# A minibinder against a Streptosporangiales DUF3024 protein

This site on the DUF3024 domain-containing protein from Streptosporangiales mixes methionines and aromatic rings with hydroxyl groups and charges of both signs. A binder has to cover the oily surface without stranding polar groups away from water. We report only computed structures and predicted binding effects, with no experimental measurements.

Target sequence: MSVRTRAYCERGDSVEDPTSEDLGRLVSGLTRGNRFVIVERLDAANSEYYMQAYLRDDGAYWLEYRNGGADAHFQTTCLTPQVLKRVFTMWRYSMPGWLDWFVWQPWPHDPDARDTEV

Starting 69-residue minibinder: QSMKEFYEELIELAKSIKNPKLSEWAIEFLDEQFERYEKADPGNEVIADDIADNFQLVLMILEKAKAKQ

Structure prediction before any mutation:
Amino acid sequence: MSVRTRAYCERGDSVEDPTSEDLGRLVSGLTRGNRFVIVERLDAANSEYYMQAYLRDDGAYWLEYRNGGADAHFQTTCLTPQVLKRVFTMWRYSMPGWLDWFVWQPWPHDPDARDTEV
Amino acid sequence: QSMKEFYEELIELAKSIKNPKLSEWAIEFLDEQFERYEKADPGNEVIADDIADNFQLVLMILEKAKAKQ
Repeated sequence: MSVRTRAYCERGDSVEDPTSEDLGRLVSGLTRGNRFVIVERLDAANSEYYMQAYLRDDGAYWLEYRNGGADAHFQTTCLTPQVLKRVFTMWRYSMPGWLDWFVWQPWPHDPDARDTEV
Repeated sequence: QSMKEFYEELIELAKSIKNPKLSEWAIEFLDEQFERYEKADPGNEVIADDIADNFQLVLMILEKAKAKQ
């Protein structure tokens, strides 16, 4: 009965225990007027477990995840909403393997570094 | 291939995985997704496509794990 996860966006739309369909809809709603989506784990002892996408001016996405604290907080670039939906789905359901899809950098992103390459 | 056939094949693949945590996770997830499918209105292609995509993700995960065994 307890809610384990929640997704929300800048406009304030919110979904408890989102399905992959919900995550796809939230990702599709990213625009310059609704720039971020966050999925967080609510059943953790603190608010240190989440994944966030932020729509960049160039149409790609900053993708970041936090896994327990500042020493486990990483950022990368995601190029398409299709891949973004998949990685959010994998994170939301604790699926293995999504870490290998990207080259992760410590957050915050170093402004002198190049964007992540695959 | 019907969604039920795909689900049943994935359940059998999950049972063949030696890692018990991965196997148990996969079965629980597959059961959850198939329940979403059964509860959806017949002909709801949006939900069906979403569940099929999730089944493909599970297939990829399980095949990779099986290749390592």

## The starting interface

On binder helix 2, W25 and F29 lay against target M95 and engaged target Y93, while binder R36 formed a salt bridge with target E21. On helix 3, D50 and N54 hydrogen-bonded to target S20, and binder L57, M60 and I61 together covered target M90, M95, P96 and W101.

Each round mutated the best design so far and was judged against it. Mutations always refer to the binder.

## The surface around target M95 and W101

In round 1, introducing F29I/L57H was predicted to lower binding sharply. Binder F29 had rested on target Y93 and M95, and binder L57 on target M90, M95 and W101. The variant could not be placed reliably and was dropped. Losing an aromatic ring or putting polar histidine on an oily surface could each have been responsible.

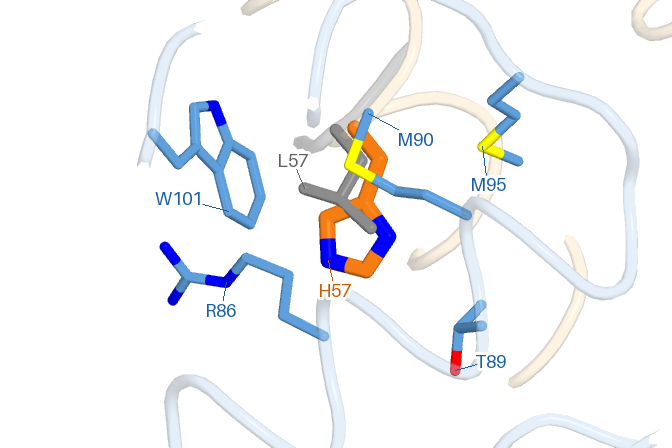
L57H beside target M90, M95 and W101, with the old side chain gray, the new one orange and target residues blue. Here and below, any dashes link polar atoms that lie close in one sampled model; the text goes by what most predictions agree on, which may be fewer bonds.

As far as predicted binding went, Q33M/I61H in round 2 was highly beneficial. Binder Q33 had only grazed target Y93, whereas methionine settled against it. At binder position 61, histidine kept isoleucine's contact with target M95 and added contact and a hydrogen bond with target W101. Better coverage of the tyrosine and the new bond may both have helped, and the pair was carried forward.

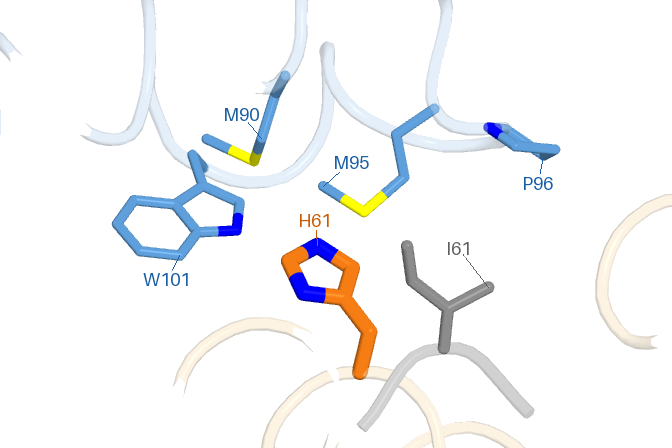
I61H with target M90, M95, P96 and W101.

When it came to M33H/M60D in round 3, predicted binding got better. Binder H33 still lay against target Y93. Binder D60 kept methionine's contact with target W101 and formed a salt bridge with target R86, which lost its bridge to binder D53. An acid plausibly suited this spot beside an arginine, though its effect was not isolated. Both mutations were kept.

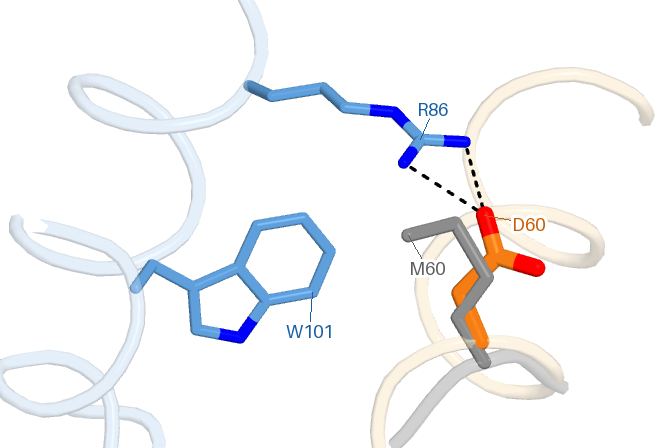
M60D with target R86 and W101.

## The polar patch and the middle of helix 3

Introducing I47A/D50M in round 4 greatly lowered predicted binding. Binder I47 had hardly reached target E21, but binder D50 had hydrogen-bonded to target S20 and the E21 backbone and paired with target K85. Methionine cannot reproduce that polar network, making it the likelier cause. No dependable complex emerged, and the pair was discarded.

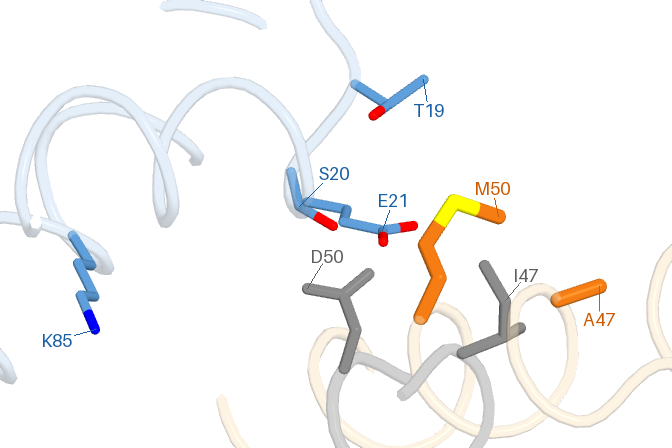
I47A/D50M with target T19, S20, E21 and K85.

For modelled binding, R36K/L57W in round 5 was strongly detrimental. Binder R36 had touched target T19 and paired with E21, while binder L57 now sat among target R86, T89, M90 and W101. Lysine preserved the charge, so the bulk of tryptophan was a reasonable suspect, but the variant's placement was too uncertain to tell.

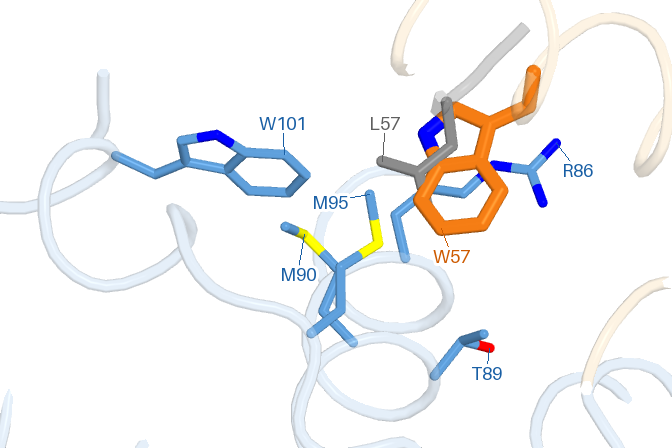
L57W with target R86, T89, M90 and W101.

With Q56K/L57A in round 6, predicted binding got much worse, and no clear binding mode remained. Alanine probably left much of leucine's space against target T89 and M90 unfilled. Binder Q56 had only brushed target R86, although a lysine there could have repelled that arginine. The round 3 design remained the best so far.

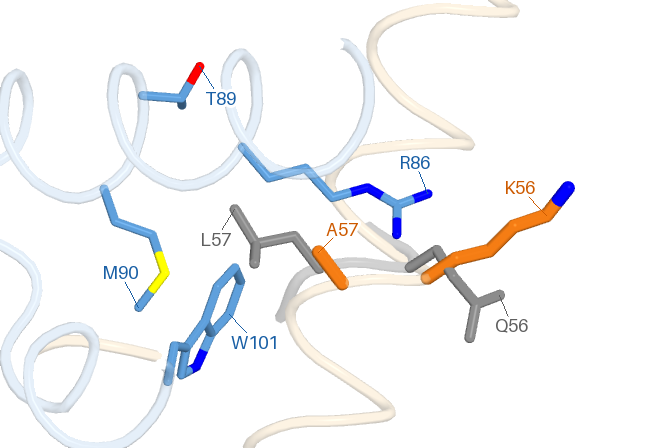
Q56K/L57A with target R86, T89, M90 and W101.

## The two ends of the interface

In round 7, introducing K21V/W25Y was predicted to weaken binding greatly. Binder K21 had touched target P96, whereas valine found no lasting partner. Binder W25 had hydrogen-bonded to the target Y93 backbone and covered S94, M95 and P96; tyrosine instead met target R4, Y93 and S94. The binder shifted, and its H33 lost target Y93. New contacts from binder E32 to target T19 and S20 apparently did not compensate.

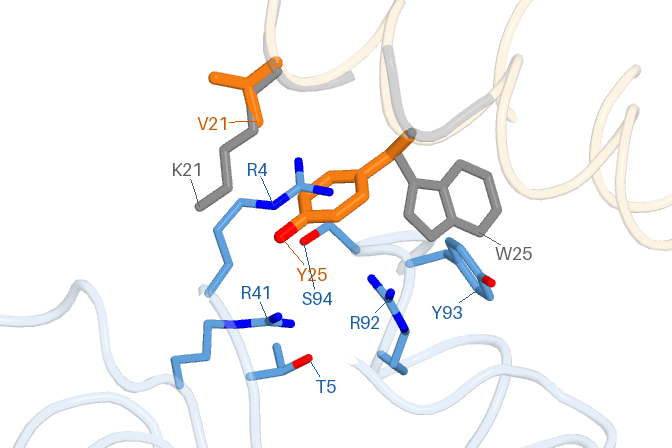
K21V/W25Y with target R4, Y93 and S94, the old binder laid onto the new pose.

As far as computed binding went, R36G/D50T in round 8 was very detrimental. The mutations removed the binder's salt-bridge partners for target E21 and K85, and the variant had no trustworthy position. Threonine offers a hydroxyl but no charge, and glycine may also have loosened helix 2.

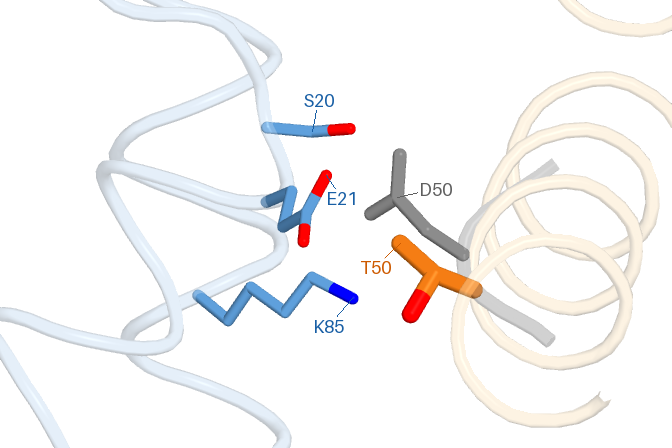
D50T with target S20, E21 and K85, the variant laid onto the earlier pose.

When it came to E32I/N54K/H61Y in round 9, predicted binding fell steeply. Binder E32 had made only marginal contact with target Y93, and binder N54 had bonded to target S20. Binder H61 had by then been hydrogen-bonding to both target W101 and the P96 backbone, a geometry tyrosine might not match. Without a reliable complex, the three effects could not be untangled.

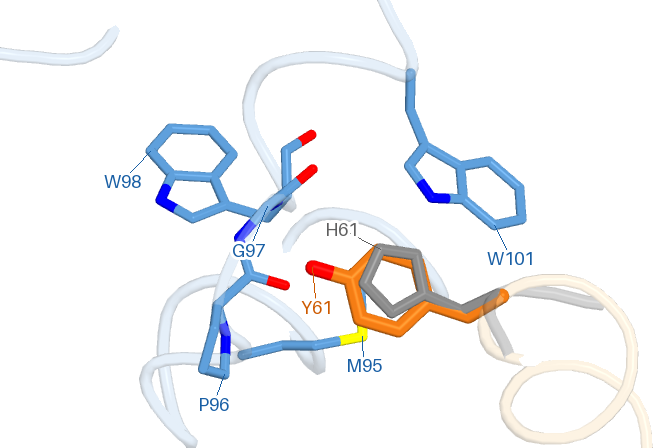
H61Y with target M95, P96, G97 and W101, the variant laid onto the earlier pose.

Introducing D50Y/D60I in round 10 lowered expected binding by a wide margin and left the binder's orientation unresolved. Binder D50 had paired with target K85, and binder D60 with target R86. Replacing both small acids with larger, uncharged residues probably spoiled the match to this basic stretch.

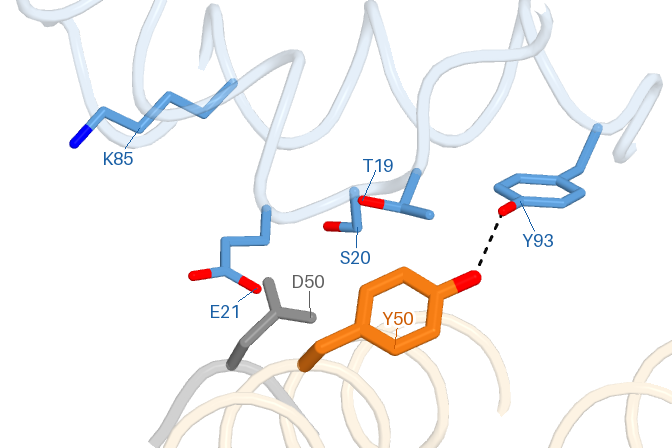
D50Y with target S20, E21, K85 and Y93.

For predicted binding, H61F/K64M in round 11 was severely detrimental, with no convincing arrangement of the two chains. Binder K64 had only skimmed target W101. Phenylalanine kept a ring at binder position 61 but lacked the nitrogens for bonding to target P96 and W101, suggesting that a ring alone was insufficient.

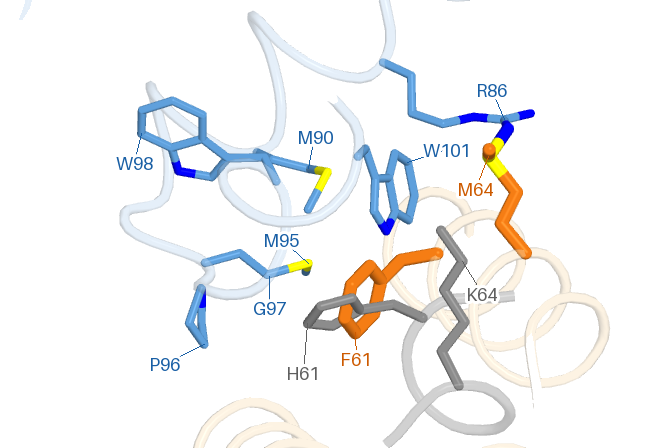
H61F/K64M with target M95, P96, G97 and W101.

With D50H/L57K in round 12, modelled binding got far worse. Histidine removed the acid facing target K85, while lysine put a positive charge where leucine had lain against target R86 and M90. Either could explain why the variant found no well-defined seat. The round 3 design was still the best so far.

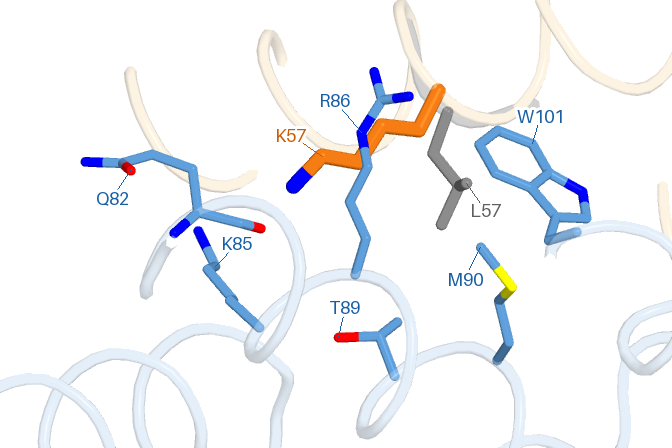
L57K with target K85, R86, T89 and M90, the variant laid onto the earlier pose.

## Helix 3 and the target stretch from R86 to G97

In round 13, introducing E28K/N54L/L59K was predicted to raise binding. Binder positions 28 and 59 had no persistent target contact before or after. Binder N54 had hydrogen-bonded to target S20, whereas leucine leaned on target Y93, a suitable partner for a nonpolar side chain.

The binder also shifted. Its F29 regained target M95, and its D50 now touched target T19 and bonded to the S20 backbone and Y93. Binder K21 and L22 left target P96, and binder W25 lost its hydrogen bond. The leucine was a plausible source of the gain, but the lysines may have contributed. All three mutations were carried forward.

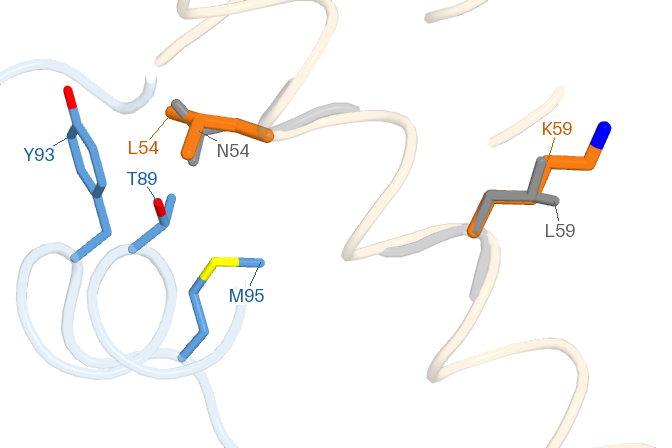
N54L/L59K with target T89, Y93 and M95, the old binder laid onto the new pose.

As far as predicted binding went, R36I/L57Q/H61Y in round 14 was heavily detrimental. Binder R36 had become peripheral, but binder L57 had contacted target R86, T89, M90 and M95, and binder H61 had fitted against target P96 and G97. A polar amide at the centre or a larger ring against the loop may explain the lack of a credible complex.

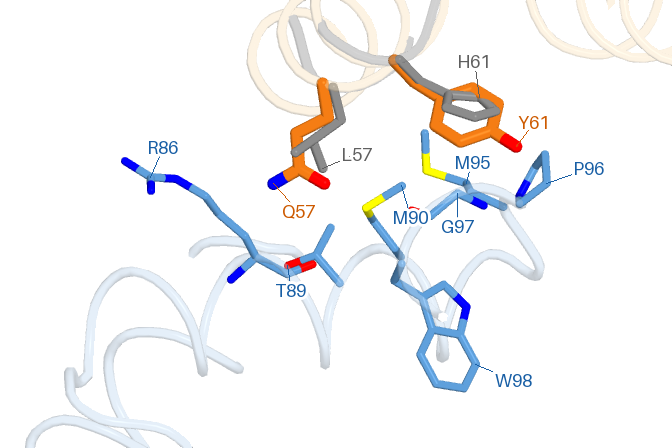
L57Q/H61Y with target M90, M95, P96 and G97, the variant laid onto the earlier pose.

When it came to L22H/L57Q in round 15, computed binding got much worse, and the binder could not be positioned with any certainty. Binder L22 had made only glancing contact with target P96. This pointed toward glutamine being a poor substitute for leucine against target M90 and M95, although histidine might also have disturbed the binder's fold.

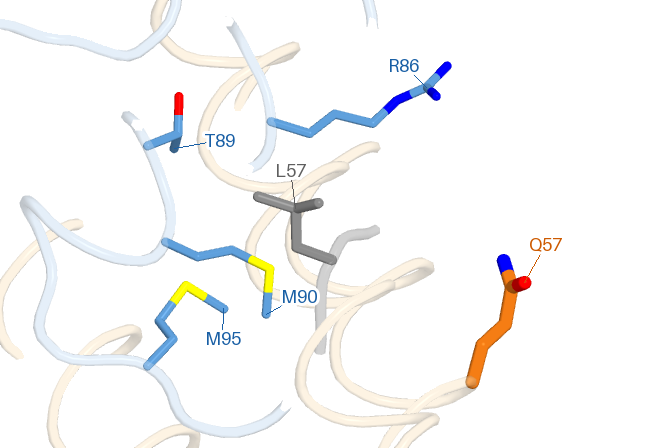
L57Q with target R86, T89, M90 and M95, the variant laid onto the earlier pose.

Introducing D50E/L54R in round 16 cut predicted binding sharply. Both original binder residues had engaged target Y93. Glutamate kept the charge, but its extra length may have misaligned the hydrogen bonds, while arginine replaced a compact nonpolar contact with a long, charged chain. The modelled complex was too doubtful to settle which mattered.

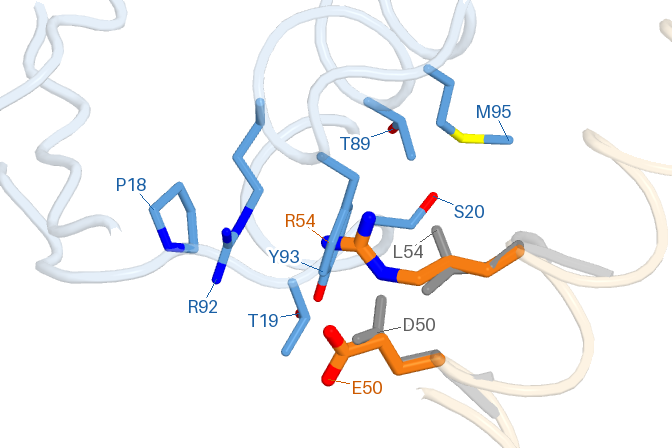
D50E/L54R with target T19, S20, R92 and Y93, the variant laid onto the earlier pose.

For expected binding, R36F/H61V in round 17 was strongly detrimental. Binder R36 had just reached target Y93, and phenylalanine made no consistent contact. Where histidine had rested on target P96 and G97, valine only grazed target M90 and P96, probably because it was too short. Binder H33 also lost target Y93, and neither mutation was kept.

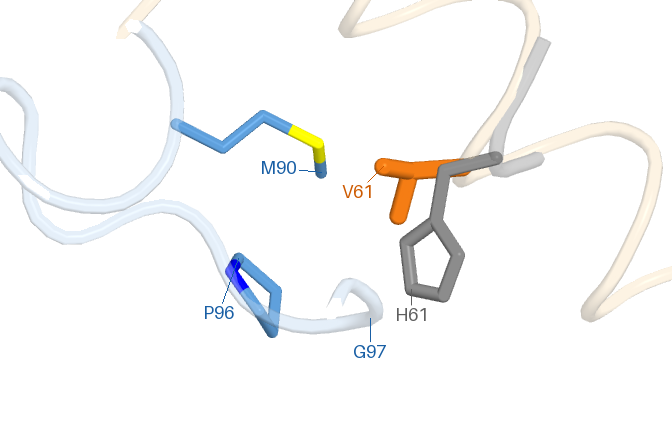
H61V with target M90, P96 and G97.

## The whole interface

The best design overall came from round 13. It carried E28K/Q33H/N54L/L59K/M60D/I61H and was predicted to bind far better than the start, with a confidently modelled interface.

Final sequence: QSMKEFYEELIELAKSIKNPKLSEWAIKFLDEHFERYEKADPGNEVIADDIADLFQLVKDHLEKAKAKQ

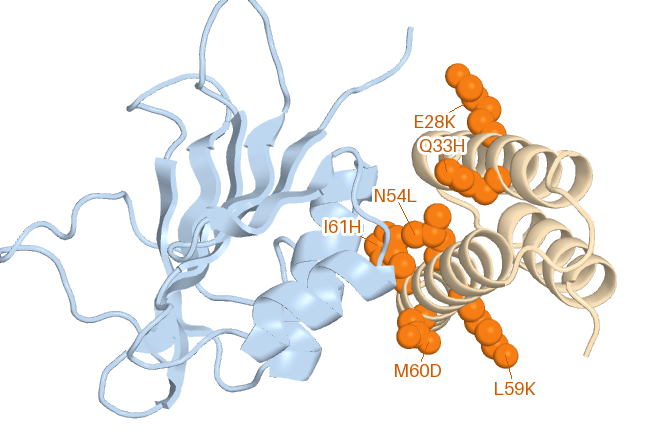
The final complex, with the target pale blue, the binder pale orange and side chains that differ from the start as orange spheres.

The predictions favored a nonpolar centre bordered by rings. Binder L57 lay against target R86, T89, M90 and M95. Binder F29, H33 and L54 gathered around target Y93, and binder W25 covered target M95 and P96. Histidine was preferred at binder position 61, beside target P96 and G97. At the polar end, the favored design used short acids, binder D50 and D53, to hydrogen-bond to target S20. Binder K28, K59 and D60 arrived in improving rounds but were not among the final interface's main contacts.

The predictions disfavored variants with polar, charged, tiny or bulky residues at binder position 57, every tested replacement of D50, and tyrosine, phenylalanine or valine at 61. Variants with tyrosine at 25 or a positive charge at 54 also fared poorly. Because every round combined mutations, these preferences are inferences, best supported at positions 50, 57 and 61, where the pattern recurred with different accompanying mutations.